The target is a bacterial deazaflavin-dependent oxidoreductase of the nitroreductase family.

Target sequence: MNTHRFVKPIMQGLTKLHTLLYNKYGGRFLGTLFGNPICMITTVGRKSGSLRTIPLLTIPYEDDYILVASSGGSPEHPAWYYNLIHQPRIEMTVNSNTFTADARQLSDEEKDSLWPFIIEACSFYEEYRKKTSRNIPVFICSPIS

The binder is an 88-residue helical minibinder. Starting sequence: SEEDDEMLAELLMLLQEVIENTDDPKLAKVAALAYMSVNDVYENPDARSEETIKFLKKKSKELKKLIEDGASAEEKFKVINEIFMYLS

In silico complex, binder last:
Amino acid sequence: MNTHRFVKPIMQGLTKLHTLLYNKYGGRFLGTLFGNPICMITTVGRKSGSLRTIPLLTIPYEDDYILVASSGGSPEHPAWYYNLIHQPRIEMTVNSNTFTADARQLSDEEKDSLWPFIIEACSFYEEYRKKTSRNIPVFICSPIS
Amino acid sequence: SEEDDEMLAELLMLLQEVIENTDDPKLAKVAALAYMSVNDVYENPDARSEETIKFLKKKSKELKKLIEDGASAEEKFKVINEIFMYLS
Repeated sequence: MNTHRFVKPIMQGLTKLHTLLYNKYGGRFLGTLFGNPICMITTVGRKSGSLRTIPLLTIPYEDDYILVASSGGSPEHPAWYYNLIHQPRIEMTVNSNTFTADARQLSDEEKDSLWPFIIEACSFYEEYRKKTSRNIPVFICSPIS
Repeated sequence: SEEDDEMLAELLMLLQEVIENTDDPKLAKVAALAYMSVNDVYENPDARSEETIKFLKKKSKELKKLIEDGASAEEKFKVINEIFMYLS
């Protein structure tokens, strides 16, 4: 029997998850996945106006960070894409460093130029691109403070 | 909807169960990432679309079956990684 429906376990679950991961794996557990850095981005929800923090893979590029809105090759943009378009000034955490960044969507020409670099870093993005006809958005996030 | 809230809450519980019970740090990592991403869908109406809810319902059923069947870490990793990548 599961009584979590009476208590909003998700509001408490993120604190519990953090404690579990810290106790089991230590404080730097979420550094990379598949050799790529994991970042956290905090965006303004397009409809709610509330701050939302989610994990993404990122590809460092010069002094900036590339984000690929691949959604695993699905036909729809991920929700964070719409939040980024709504408010492109976001908070990012990379390697335990938190800073404000401006996200800029690359033009098709810029994306075509960077795509070989992107798939060299994360080859699965090529498979996701082949899976969909959606023009996968790519952002470059530039730290400002 | 109440039904969608219940499905998302169950998926979060399944992901937490994976994190708590696995000795495979790679599986624990992707399950934690998926948990954070699914939690955003649960809390954020902007993250919900018909297609997102349909996808997560399907993956919730798949993950639940894998857990009940005692599936390998690799099998659970594939489903959970799909959840994380979909929401990324």

The site runs from the target's N-terminal helix (Ile10, Leu14, Leu17, Leu21) across a loop bearing Leu33 and Phe34 to strand residues Arg52 and Pro55, and on toward Phe124 and Tyr128. The binder meets it mainly with helices 1, 2 and 4. All structures and binding outcomes here are computed predictions, not measurements.

## Mutant 1: position 12

L12F, in binder helix 1, ranks lower than the starting design. Leu12 packs against target Ile10, whereas the ring lies against Met11 and Leu14, and polar contacts to target Lys24 and Ser48 disappear. The extra bulk may disturb how the helix sits, and leucine stays.

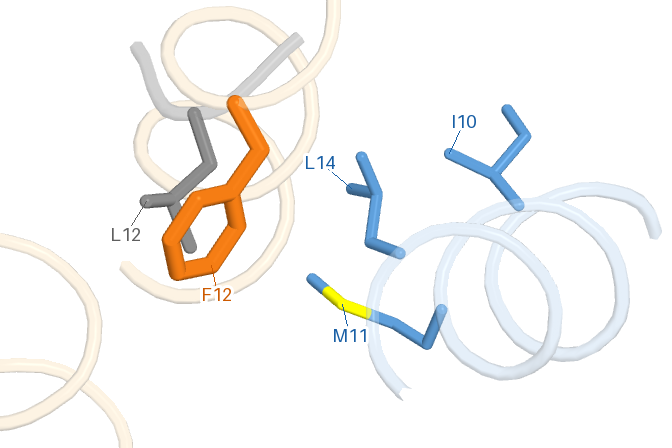
Close-up of L12F with target Ile10, Met11 and Leu14, showing the old side chain in gray, the new one in orange and target residues in blue. Throughout, dashed lines are the polar contacts of just the one model drawn; the text goes by what most predictions agree on, which may be fewer bonds.

## Mutant 2: position 32

A32Y, in helix 2, outperforms the starting design in silico and becomes the running best. Alanine reaches only target Leu21, while tyrosine spreads across Leu17, His18, Leu21 and Leu30. The ring probably fills a largely hydrophobic space that a methyl group leaves open.

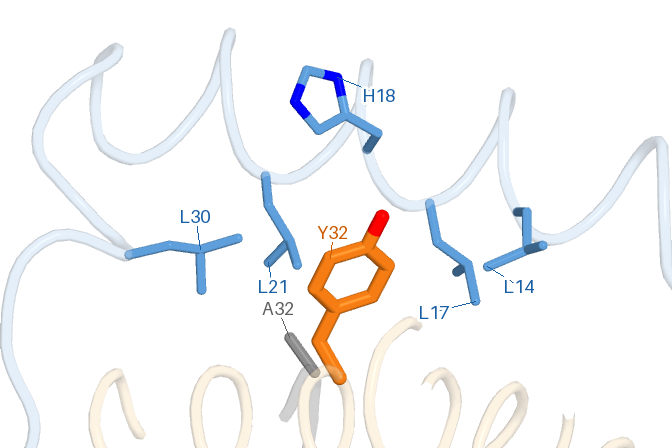
Close-up of A32Y with target Leu14, Leu17, His18, Leu21 and Leu30.

## Mutant 3: positions 23, 26, 39 and 81

Together, D23E, K26Q, N39K and N81F rank higher, and all are carried into the new running best. Both asparagines only graze the target. In their place, Lys39 lies along target Ile10, Met11 and Leu14, and Phe81, in helix 4, covers Leu33 and Phe34. Glu23 gives up a salt bridge to target Lys24, and Gln26 just brushes Leu33. Added nonpolar packing is a plausible explanation, but no single edit can take the credit.

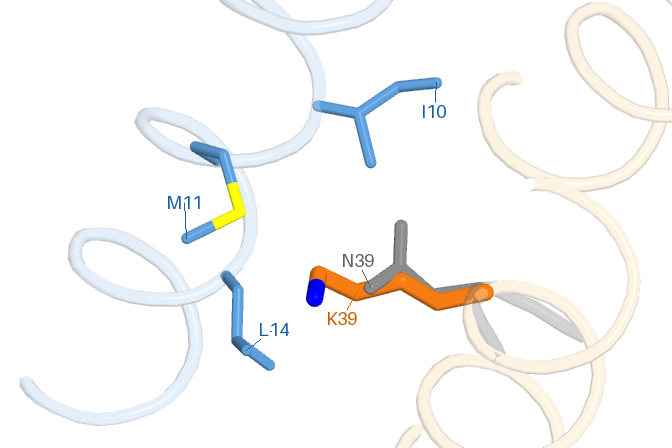
Close-up of N39K with target Ile10, Met11 and Leu14.

## Mutant 4: position 39

K39G ranks level with the running best, so lysine is retained. Glycine loses the packing on target Ile10, Met11 and Leu14, while binder Asp40 regains a salt bridge to target Arg52. Lys39 appears dispensable, which argues against it as the main source of the preceding gain.

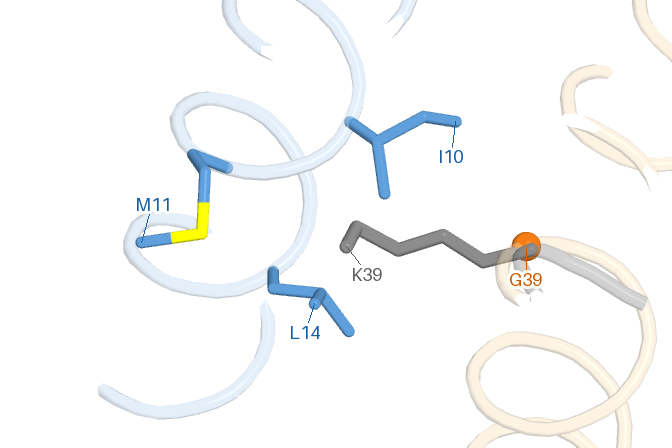
Close-up of K39G with target Ile10, Met11 and Leu14.

## Mutant 5: position 2

The charge reversal E2K leaves the ranking essentially unchanged and is not kept. Glu2 packs on target Met1 and hydrogen-bonds to its backbone, while lysine finds no stable partner. A contact between two chain ends, which are often mobile, is probably worth little.

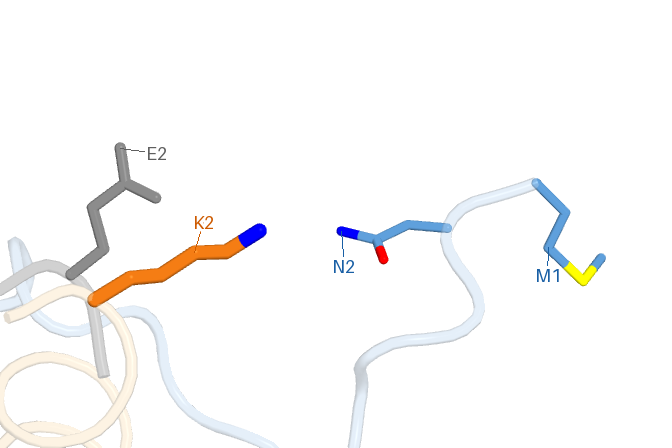
Close-up of E2K with target Met1 and Asn2.

## Mutant 6: positions 32, 36, 39 and 46

With Y32F, M36Q, K39L and D46E, the design ties with the running best, which stands. Phe32 preserves the tyrosine's packing but lacks the hydrogen bond it makes to target His18 in the running best, suggesting that the ring matters more than the hydroxyl. Gln36 keeps target Pro55 but loses Met40, Leu39 loses Met11, and Glu46 adds contacts to Gly45 and Ser48. Small gains and losses could be cancelling.

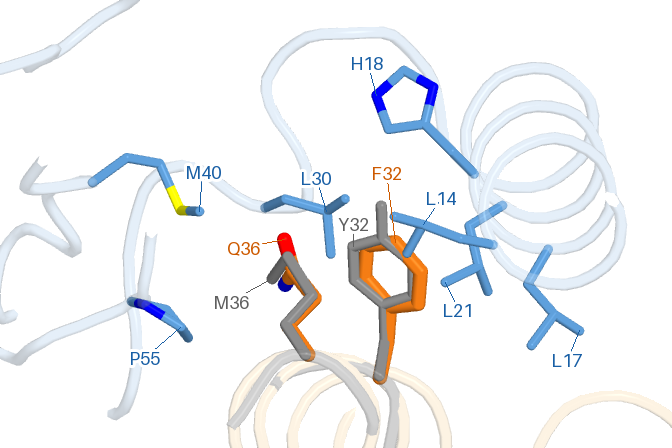
Close-up of Y32F and M36Q with target Leu14, Leu17, His18, Leu21, Leu30, Met40 and Pro55.

## Mutant 7: position 23

E23N, in the loop after helix 1, ranks about the same and is set aside. Asparagine hydrogen-bonds to target Lys24, which glutamate only skims. Such a bond probably competes with water and brings little net benefit.

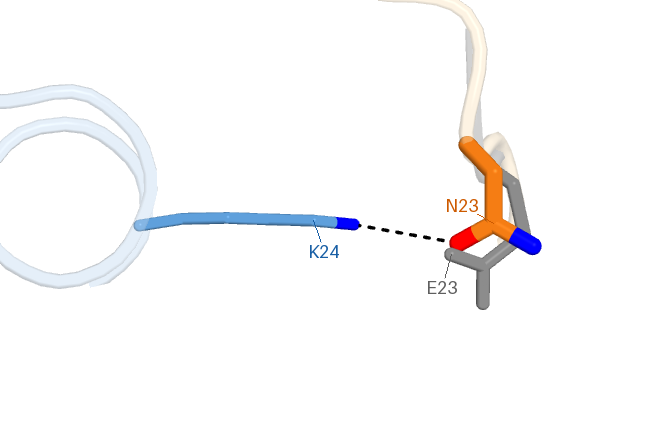
Close-up of E23N with target Lys24.

## Mutant 8: positions 9, 40, 47 and 85

The combination of A9P, D40G, A47L and M85I underperforms badly in silico and is discarded. Pro9 loses alanine's contact with target Phe6, and Gly40 loses aspartate's with Arg52 and Ile54. Leu47 remains marginal, and Ile85 keeps methionine's packing on target Phe124 and Tyr128 and the backbone bond to Gly72. Proline and glycine both tend to destabilize helices, so they are the natural suspects, though neither is isolated.

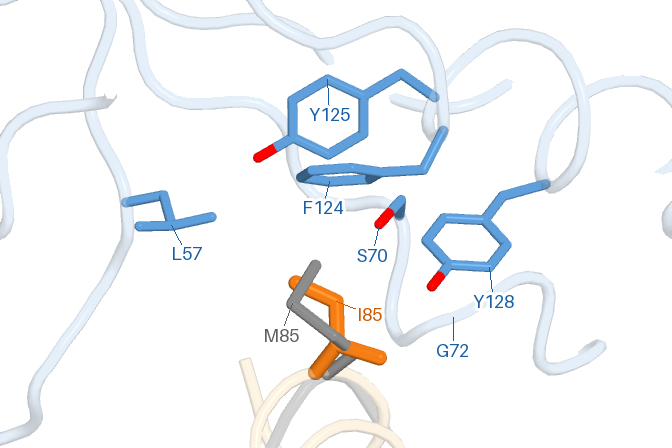
Close-up of M85I with target Leu57, Ser70, Gly72, Phe124, Tyr125 and Tyr128.

## Mutant 9: position 19

I19V makes no appreciable difference to the ranking, and isoleucine stays. Both side chains pack on target Leu17 and Leu21, so the smaller branched residue seems sufficient at this spot on helix 1.

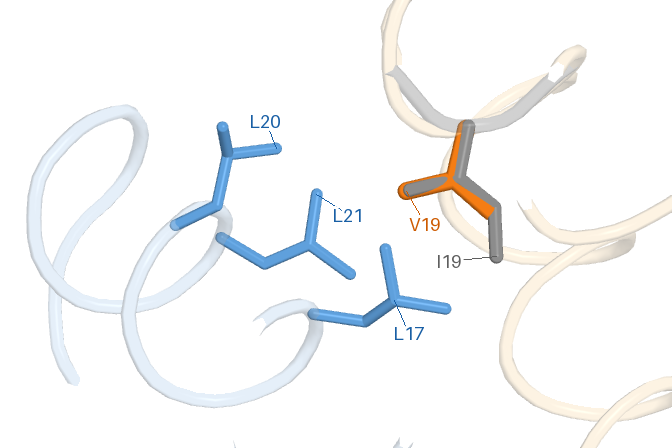
Close-up of I19V with target Leu17, Leu20 and Leu21.

## Mutant 10: positions 9, 20, 32 and 87

A mutant carrying A9Q, E20Q, Y32D and L87F ranks lower and is dropped. Asp32 holds none of the tyrosine's contacts, and the binder shifts on the target. Gln9 loses target Phe6 and Gln20 loses Leu17 and the salt bridge to Lys16, while Phe87 gains a backbone hydrogen bond to Trp80. A short, charged side chain facing leucines is the likeliest problem, although the other losses may contribute.

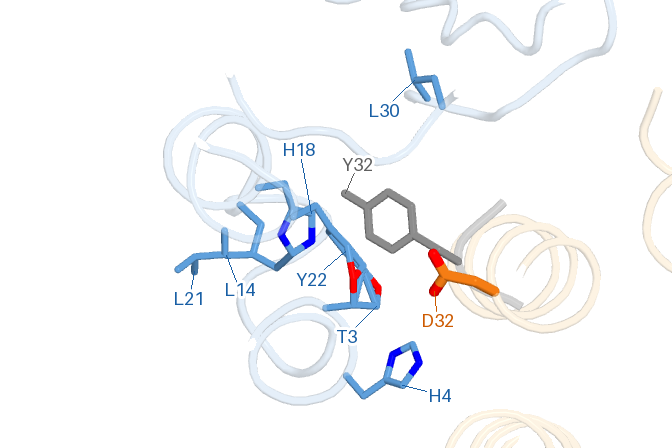
Close-up of Y32D with target residues including Leu14, His18, Leu21, Tyr22 and Leu30.

## Mutant 11: positions 16, 39, 43 and 85

Q16L, K39V, E43Y and M85W together rank far lower, and none is kept. Leu16 meets target Leu17 as glutamine does, Val39 loses Met11, and Tyr43 picks up Ile10. Trp85 trades target Phe124 for Leu57, Cys122 and Tyr125, retaining Tyr128. Meanwhile, binder Tyr32 loses its packing on target Leu14 and His18. The larger rings may disturb the fit elsewhere, but the contacts do not settle the cause.

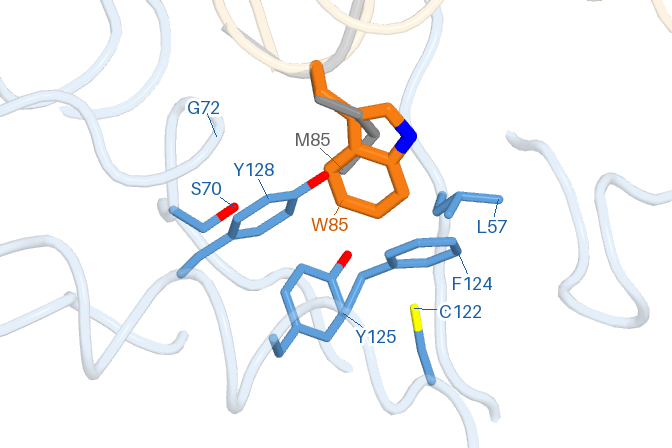
Close-up of M85W with target Leu57, Ser70, Gly72, Cys122, Phe124, Tyr125 and Tyr128.

## Mutant 12: position 6

E6Q comes out on a par with the running best and is not adopted. Glu6, early in helix 1, hardly reaches target Phe6, and glutamine has no lasting contact. The charge here seems to matter little.

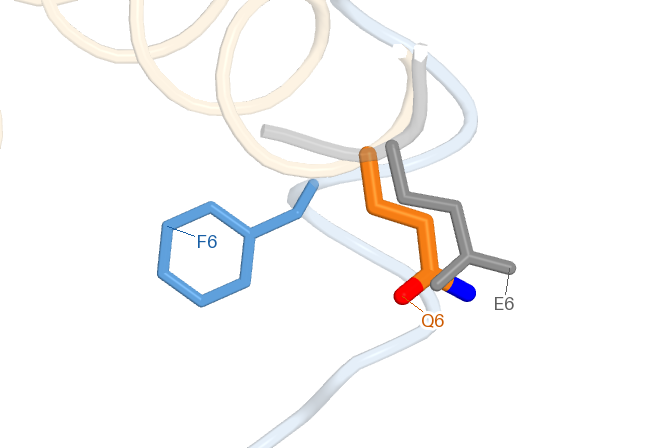
Close-up of E6Q with target Phe6.

## Mutant 13: positions 25, 29, 42 and 81

The ranking holds steady with P25E, K29Q, Y42K and F81L, so the running best remains. Glu25 keeps target Tyr25 and adds a salt bridge to Arg28. Gln29 preserves lysine's hydrogen bonds to the backbone of target Phe29 and Thr32. Lys42 loses tyrosine's contacts with target Thr3, Phe6 and Ile10, and Leu81 keeps Phe34 but not Leu33. Either these losses are minor or the new contacts offset them.

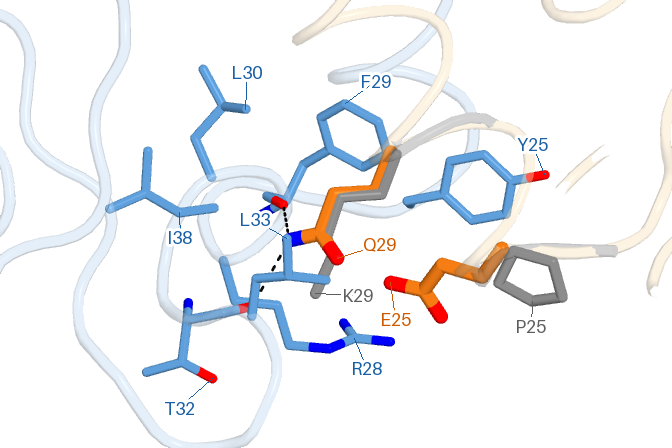
Close-up of K29Q and P25E with target Tyr25, Arg28, Phe29, Leu30, Thr32, Leu33 and Ile38.

## Mutant 14: positions 5, 12, 32 and 87

Combining D5T, L12Q, Y32L and L87V gives a design that underperforms in silico and goes no further. Leu32 still packs on target His18, Leu21 and Leu30, but loses Leu14, Leu17 and the hydrogen bond. Gln12 lets go of target Ile10 and Thr5 of Thr3, while position 87 stays marginal. Thinner coverage of the target's N-terminal helix, from position 32, position 12 or both, could explain the drop.

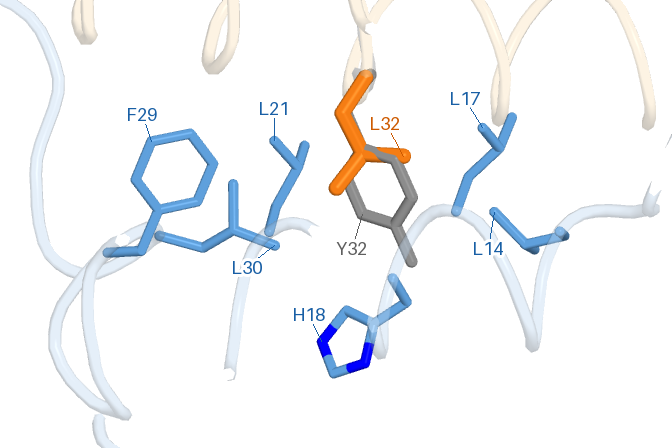
Close-up of Y32L with target Leu14, Leu17, His18, Leu21, Phe29 and Leu30.

## Mutant 15: position 46

D46R, in the loop after helix 2, ranks neither higher nor lower to any real degree, and aspartate stays. Arginine gives up hydrogen bonds to the backbone of target Lys47 and Ser48 and scarcely meets Lys47. Those bonds may be cheap to lose, or the returning salt bridge from binder Asp40 to target Arg52 may compensate.

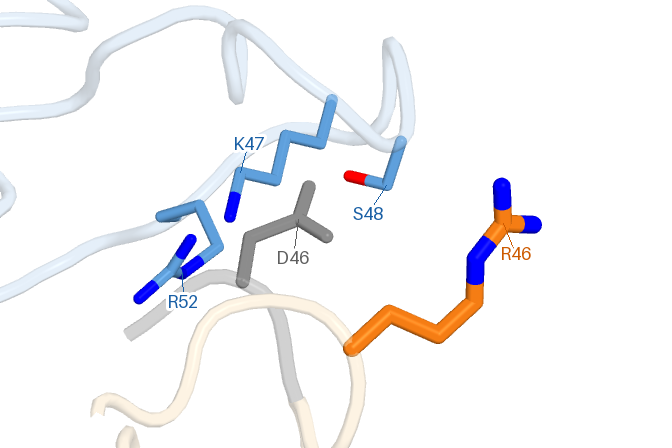
Close-up of D46R with target Lys47, Ser48 and Arg52.

## Mutant 16: position 35

Y35F, in helix 2, roughly matches the running best and is not taken up. The ring still packs on target Leu14 and Leu17, but the hydrogen bond to the backbone of Ile10 is gone. The hydroxyl appears optional.

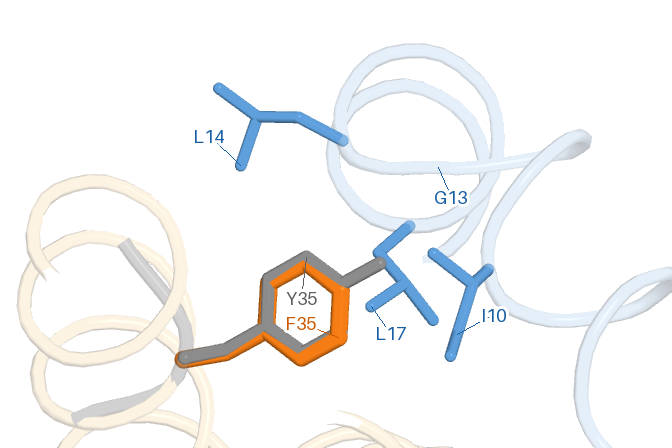
Close-up of Y35F with target Ile10, Gly13, Leu14 and Leu17.

## What the target wants

The best design overall is mutant 3, carrying D23E, K26Q, A32Y, N39K and N81F. It ranks higher than the start, and its interface is confidently predicted.

Final sequence: SEEDDEMLAELLMLLQEVIENTEDPQLAKVAYLAYMSVKDVYENPDARSEETIKFLKKKSKELKKLIEDGASAEEKFKVIFEIFMYLS

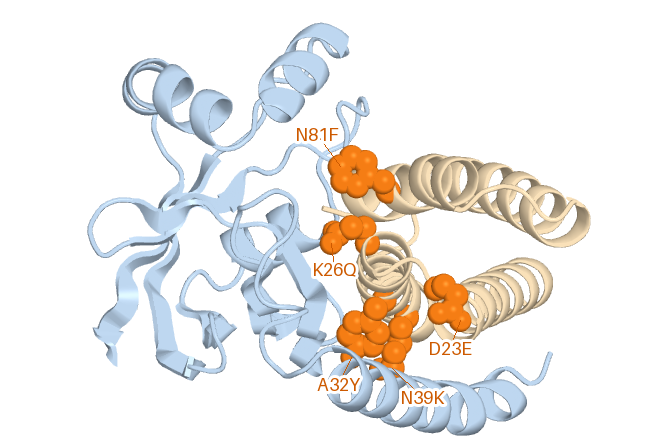
The whole final complex, with the target in pale blue, the binder in pale orange and side chains that differ from the start as orange spheres.

The predictions favor hydrophobic coverage of the target's N-terminal helix, above all an aromatic ring at binder position 32. Tyrosine there is the only edit shown to help on its own, and phenylalanine appears acceptable. Around it, the models support leucine at 12, isoleucine or valine at 19, and tyrosine or phenylalanine at 35.

On helix 4, binder Phe81 covers target Leu33 and Phe34, with leucine a plausible substitute. Binder Leu33 and Phe84 pack against the target's strands, though neither is varied. Methionine is the cautious choice at 85, since both steep drops include its replacement, albeit alongside other edits. Positions 2, 6, 23, 39 and 46 look tolerant, and individual polar contacts count for little in the ranking.

The predictions disfavor phenylalanine at 12. With less certainty, because the edits come in groups, they also disfavor aspartate or leucine at 32 and helix-destabilizing residues at 9 and 40.